# Fitting a minibinder to the helices of a winged helix-turn-helix regulator

This site on a winged helix-turn-helix transcriptional regulator from Pelagibius is largely helical, with aromatic and aliphatic side chains interspersed among charged ones. A binder has to cover the greasy surface without stranding those charges away from water or a partner. All structures and binding effects here are predictions from modelled interfaces, not measurements.

Target sequence: MIENEIFRALGDPTRRTIFEKLAAGGMNASALRDGMEISQPAMSQHLSVLRNARLVREERQGRFVNYEVDPQGLALIARWLAKYRAYWPARIDALKIMLKDMDQ

Starting minibinder, 91 residues: SEEELIEFILKYRPPFFKMLYAKIDLADFLEEYGIDFLDPEKPLTEEELKKVKKDAKKEGKKEELKELAKEVVEAFEELEEAEEEEEEEEQ

Folding the sequences together gives this model.
């Protein structure tokens, strides 16, 4: 599934934080690092993974680069959610049965 | 609709992402046991879950599986309750 790249990219807690910051508003990499304990090369690598998964995109403003949430990534998540909506109650029921059995 | 789902994601960002991350975390755990948890068209069979419980217990990971599954169930139900309240307010 094309969504697997998205799920892999969001498997990392640091990338989850970056994505959520950008979902609240676009910003450059320096602003994104504010309050995060990561190096500039590490941030650049995380942003590359998120960009390749279509979760974020770059917008150049002269010599500065801003990052923002990529609408393509949101659309992919939304489509996956729609598929999930049809199948998810049964999965939740299966998990509930497993959990009840585990409480012995 | 797709537009309604995107609007929902943006309106309920914290609980939505909590639910999404819980599912990804459980999916990563279950992948080690050959289960594709995030494929919406594959049923999650009772036989598959019984095997996972047995293998996880043997590996000392029973509590990790339990916590991951609880988080998914709780997050799903919280999001569904919020969605139902919104529909009732429109009536």
């Amino acid at each position: 599934m094309i969504e697997n790249e998205i799920f892999r990219a969001l498997g990392d807690p640091t990338r989850r934080t970056i994505f959520e910051k950008l979902a609240a508003g676009g910003m450059n990499a320096s602003a994104l690092r504010d309050g995060m304990e990561i190096s500039q090369p590490a941030m650049s690598q995380h942003l590359s993974v998120l960009r390749n998964a279509r979760l974020v995109r770059e917008e150049r403003q002269g010599r500065f680069v801003n990052y923002e949430v990529d609408p393509q990534g949101l659309a992919l998540i939304a489509r996956w959610l729609a598929k999930y909506r049809a199948y998810w109650p049964a999965r939740i029921d299966a998990l509930k049965i497993m959990l009840k059995d585990m409480d012995q | 609709s797709e537009e309604e789902l995107i609007e929902f994601i943006l309106k309920y960002r914290p609980p939505f992402f909590k639910m999404l991350y819980a599912k990804i975390d459980l999916a990563d755990f279950l992948e080690e046991y050959g289960i594709d948890f995030l494929d919406p068209e594959k049923p999650l069979t009772e036989e598959e879950l019984k095997k996972v419980k047995k293998d996880a217990k043997k590996e000392g990971k029973k509590e990790e599986l339990k916590e991951l599954a609880k988080e998914v169930v709780e997050a799903f139900e919280e999001l569904e309750e919020a969605e139902e309240e919104e529909e009732e307010e429109e009536q």

Each step mutates the parent sequence, meaning the best binder so far.

## Helix 2 and its neighbours

With Y21F/K53R/F76Y, the modelled interface improves, and this becomes the parent sequence. On helix 2, F21 gives up the hydrogen bond to target E20 but keeps its ring against target L10, R16 and E20, while binder R13 and F17 broaden their contacts nearby. Binder R53 and Y76 keep their predecessors' partners. The hydroxyl at 21 seems dispensable, though no single mutation can take the credit.

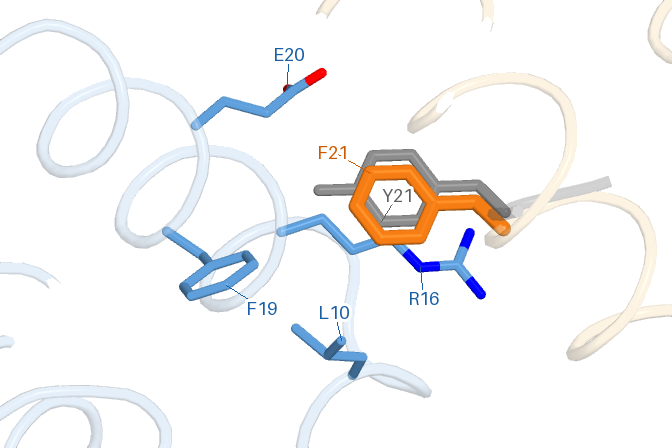
Y21F beside target L10, R16, F19 and E20, with the old side chain gray, the new one orange and the target blue. Each close-up shows one of several predicted models, with close polar atoms joined by dashes; a bond that most other predictions lack is treated as absent in the text.

Computed binding goes down sharply with F21L/I24V, so the parent sequence stays. V24 still meets target F7, but L21 reaches only target R16, losing L10 and E20. Leucine is hydrophobic too, which suggests that this patch needs the breadth of a ring, although the smaller valine may share the blame.

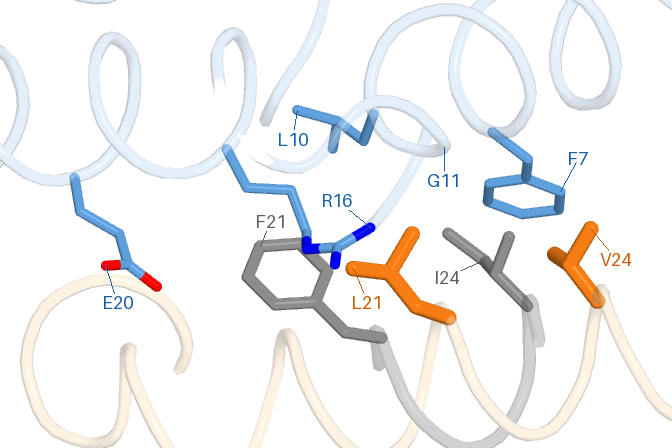
F21L and I24V with target F7, L10, G11, R16 and E20.

I6L/D28R leaves predicted binding essentially unchanged and is not kept. On helix 1, L6 stays against target L74 and trades A75 for A78. On helix 2, R28 reaches target G11, where the aspartate had no steady partner, while binder L20 loses target W80.

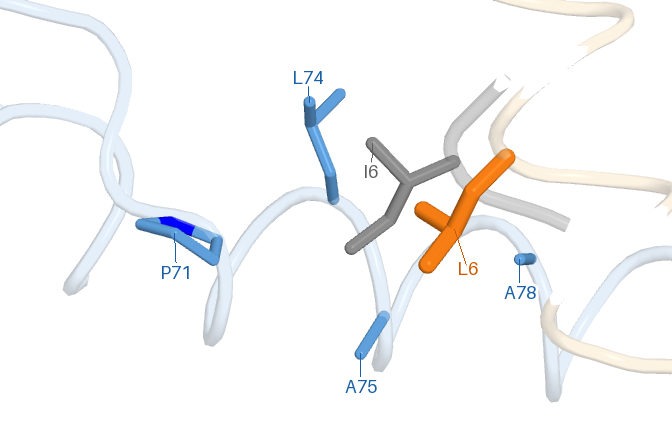
I6L with target P71, L74, A75 and A78.

The I6W/F21N/A69I variant is predicted to bind much more weakly and is dropped. W6 exchanges target A75 for V69 and P71, and I69 on helix 4 adds target L95 and M98. N21 hydrogen-bonds to target R16 and E20 but leaves L10. Those bonds must compete with water and plausibly cannot repay the lost aromatic packing, though the bulkier residues could also fit poorly.

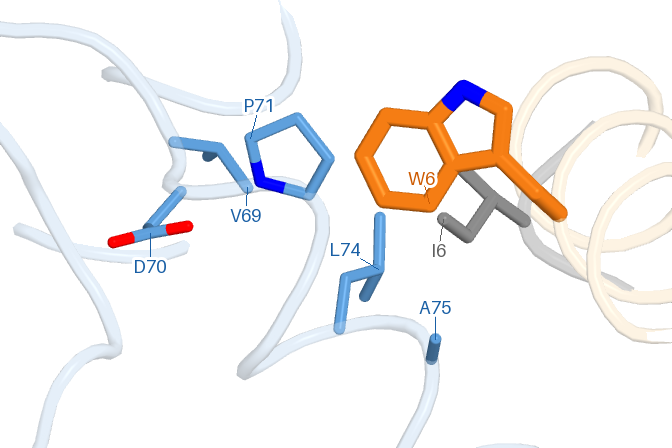
I6W with target V69, P71, L74 and A75.

## Helix 4 and the loop around target W88

The modelled interface deteriorates badly with I9V/D25Y/Y76K, which is discarded. V9 withdraws from target A78, and Y25 replaces the salt bridge to target R16 with a hydrogen bond and packing. On helix 4, K76 keeps target I92 but loses W88. Each mutation removes something chemically sensible: a close nonpolar fit, a charge pair or an aromatic contact.

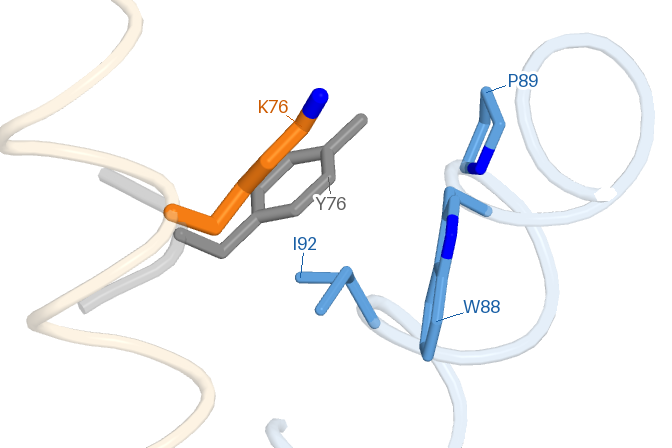
Y76K with target W88, P89 and I92.

I24V/F37L/Y76F also sends computed binding far down and is set aside. In the loop, L37 retains target W88 and the backbone hydrogen bond to R91, but no longer lies against R91 or L95. F76 loses target W88, while V24 keeps target F7. The loop's other contacts with target R91 thin out too, so F37 may help seat the whole segment.

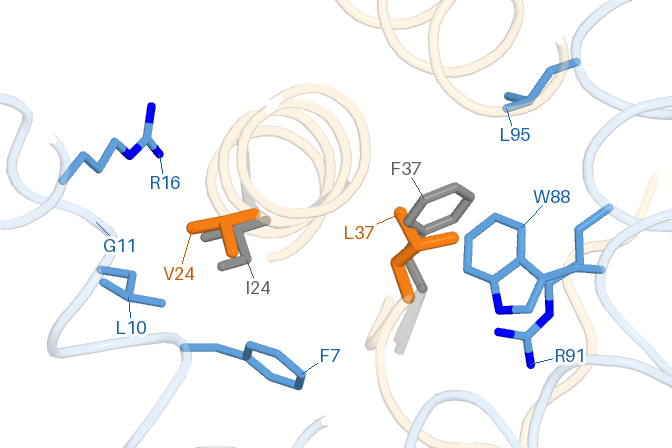
F37L and I24V with target F7, L10, W88, R91 and L95.

For F17Y/F37L/K50R, the prediction is again much weaker binding, and the parent sequence stands. Y17 keeps target F19, E20 and A23, and position 50 on helix 3 has no lasting contact before or after. L37 now holds only target W88, losing even its hydrogen bond to R91. The loop shows the clearest damage, but a cost from the added hydroxyl cannot be excluded.

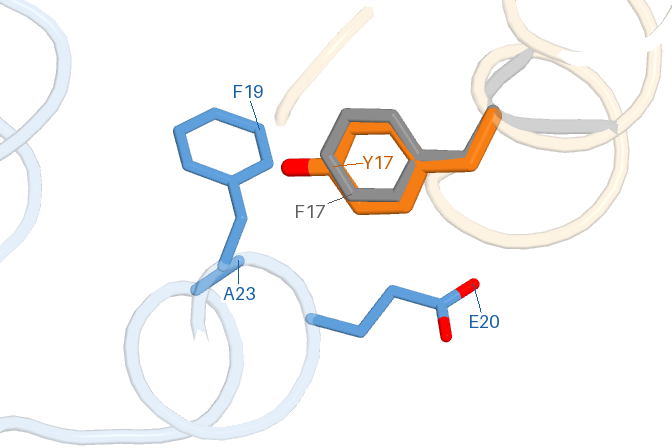
F17Y with target F19, E20 and A23.

## Along helix 2

D28R/E83V is predicted to bind more tightly and becomes the parent sequence. R28 again reaches target G11, while neither residue at 83 on helix 4 steadily engages the target. Since D28R brought no net gain alongside I6L, either I6L masked a benefit or removing the glutamate helps indirectly. The contacts do not settle it.

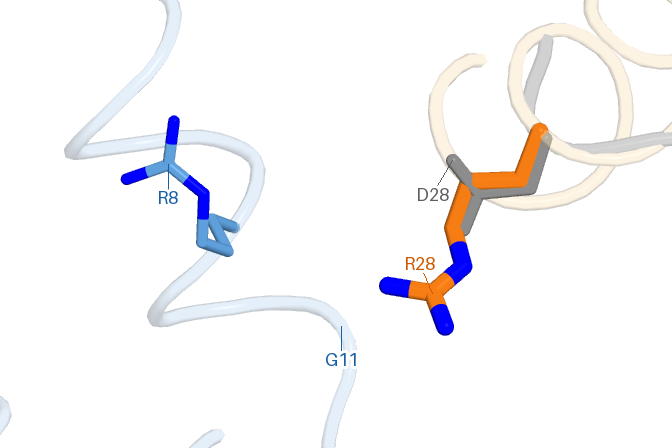
D28R with target R8 and G11.

With F17A/K42D/P43I, computed binding falls steeply, and none is retained. Where F17 spanned target F19, E20 and A23, alanine only grazes E20. In the loop, D42 preserves the backbone hydrogen bond to target R91, and position 43 remains marginal. The missing ring is the likeliest cause, though the loop mutations could alter flexibility.

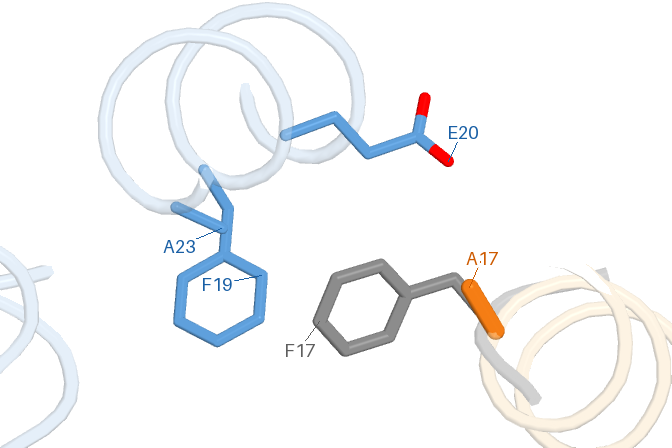
F17A with target F19, E20 and A23.

The modelled interface deteriorates with R13S/F17I/K23Q, so this step is also dropped. S13 loses target A24 and scarcely reaches A23, I17 keeps target F19 and E20 but not A23, and Q23 slips away from target W88. Shorter side chains apparently cover too little here, a reminder that arginine and lysine offer long carbon stems as well as charge.

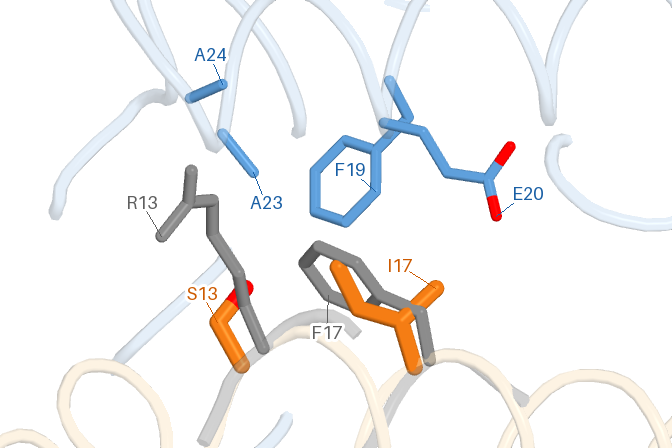
F17I and R13S with target F19, E20, A23 and A24.

## Target L81 and the charged rim

Computed binding goes up with L5M/R28N/L79Y, and all three are carried forward. On helix 1, the longer, flexible M5 adds target L81 to A78 and A82. Binder M19 also gains that leucine, Y79 brushes it, and binder E80 forms a salt bridge with target R85. N28 largely lets go of target G11, so that contact looks expendable. Better burial of target L81 and the new charge pair may explain the gain.

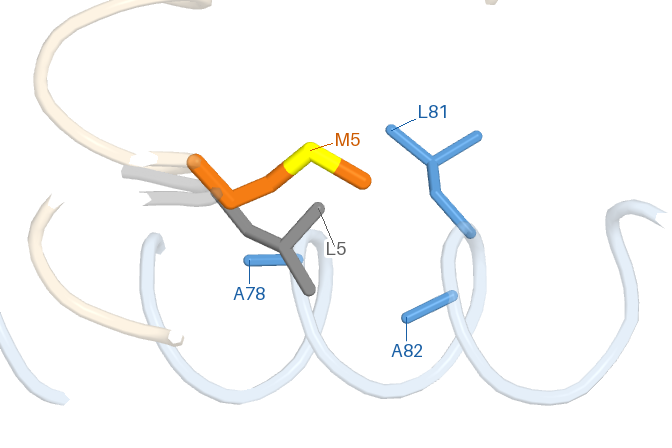
L5M with target A78, L81 and A82.

R13E/K62D/E80K, a set of charge reversals, is predicted to bind more weakly and is not adopted. E13 loosens from target A23 and A24 and brings a like charge near target E20. On helix 4, D62 hardly reaches target M102, and K80 forfeits the salt bridge to target R85. Both reach and electrostatics probably suffer.

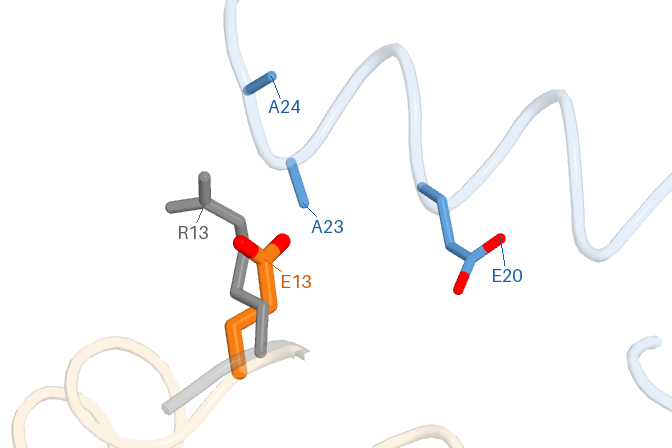
R13E with target E20, A23 and A24.

At the same positions, R13K/K62W/E80I also lowers computed binding and is passed over. K13 keeps its charge and target A23 but loses A24. W62 leaves target M102 and only skims M98, and I80 cannot pair with target R85. A new salt bridge between binder K50 and target D101 apparently does not compensate.

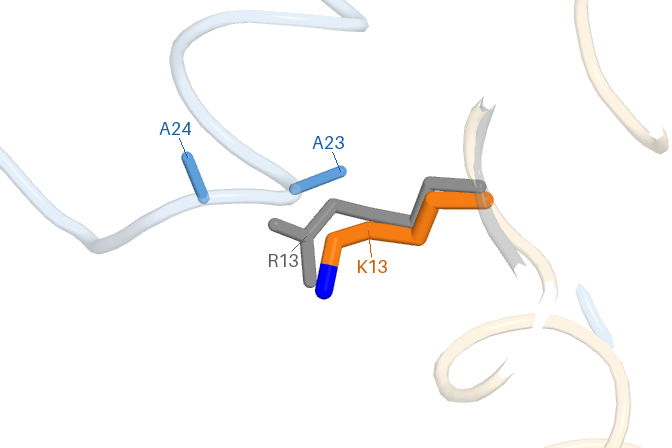
R13K with target A23 and A24.

## The nonpolar faces of helices 1 and 2

F17Y/M19F makes the modelled interface deteriorate severely, leaving the parent sequence in place. Y17 has the same partners as F17, and binder F19 adds target W88 to L81. On helix 1, however, M5 loses target A82 and I6 loses target L74 and A75. The extra bulk may displace that helix, or the hydroxyl at 17 may be costly to bury.

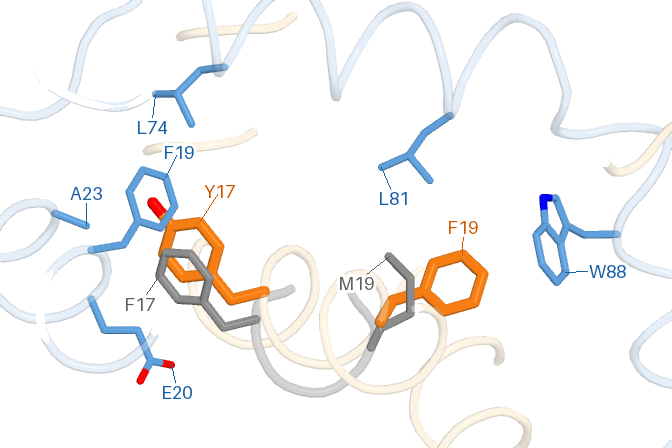
F17Y and M19F with target F19, E20, A23, L74, L81 and W88.

Much weaker binding is predicted for I6V/F21K/V83T, which is discarded. V6 retains target L74 and A75, and T83 gives up only a glancing contact with target R85. K21 loses target L10 and E20 and rests against the positively charged R16. As with leucine and asparagine, a large loss accompanies removal of this ring.

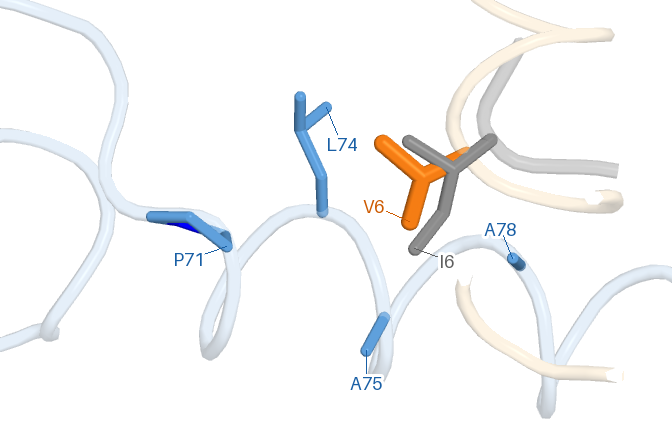
I6V with target P71, L74, A75 and A78.

## The loop at target F7 and W80

With E2D/L38M/R53N, computed binding holds about level, and the parent sequence is retained. D2 preserves the salt bridge to target R79, and M38 keeps target F7 and W80, including the backbone hydrogen bond. N53 loses target M98 and the salt bridge to D101, so those contacts either matter little or are offset elsewhere.

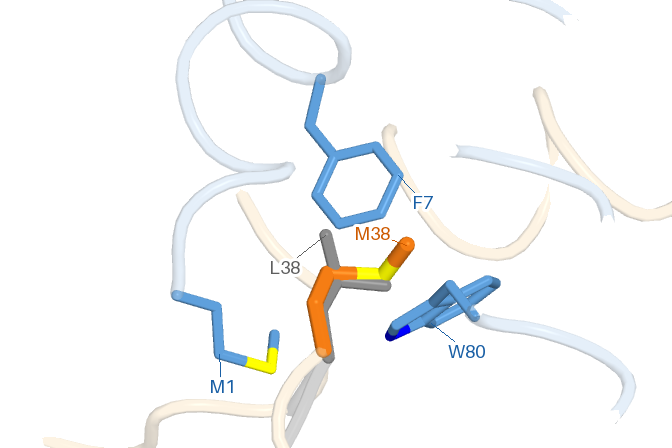
L38M with target M1, F7 and W80.

## The whole interface

The best design carries L5M/Y21F/D28N/K53R/F76Y/L79Y/E83V. It is predicted to bind far more tightly than the start, and its interface is modelled with confidence.

Final sequence: SEEEMIEFILKYRPPFFKMLFAKIDLANFLEEYGIDFLDPEKPLTEEELKKVRKDAKKEGKKEELKELAKEVVEAYEEYEEAVEEEEEEEQ

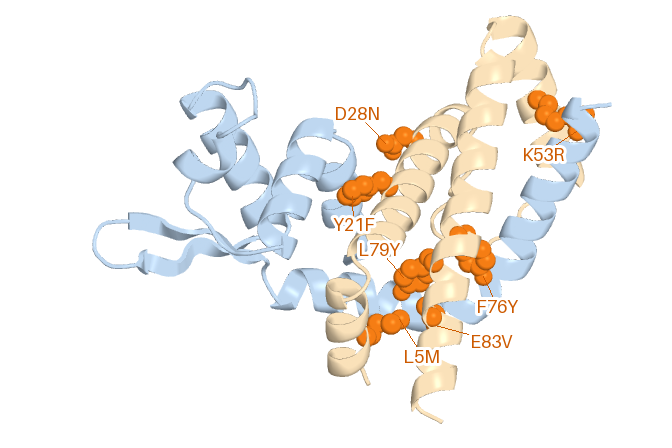
The final complex, with the target pale blue, the binder pale orange and side chains that differ from the start as orange spheres.

Because mutations always came in groups, preferences at single positions are inferences. The predictions most consistently favor phenylalanine at binder 21, across target L10, R16 and E20; at 17, across target F19, E20 and A23; and at 37, against target W88, R91 and L95. Around these, they favor tyrosine at 76 beside target W88, isoleucine at 24 on target F7, and flexible methionines at 5 and 19 over target L81.

Among the polar contacts, the favored designs keep long side chains at binder R13 and K62, acids at 25 and 80 facing target R16 and R85, and the loop's backbone hydrogen bonds to target W80 and R91. Binder positions 2, 28, 38 and 53 look more permissive. The predictions argue against replacing the central phenylalanines with smaller or polar residues, reversing the rim charges, or adding bulk at the expense of packing already in place.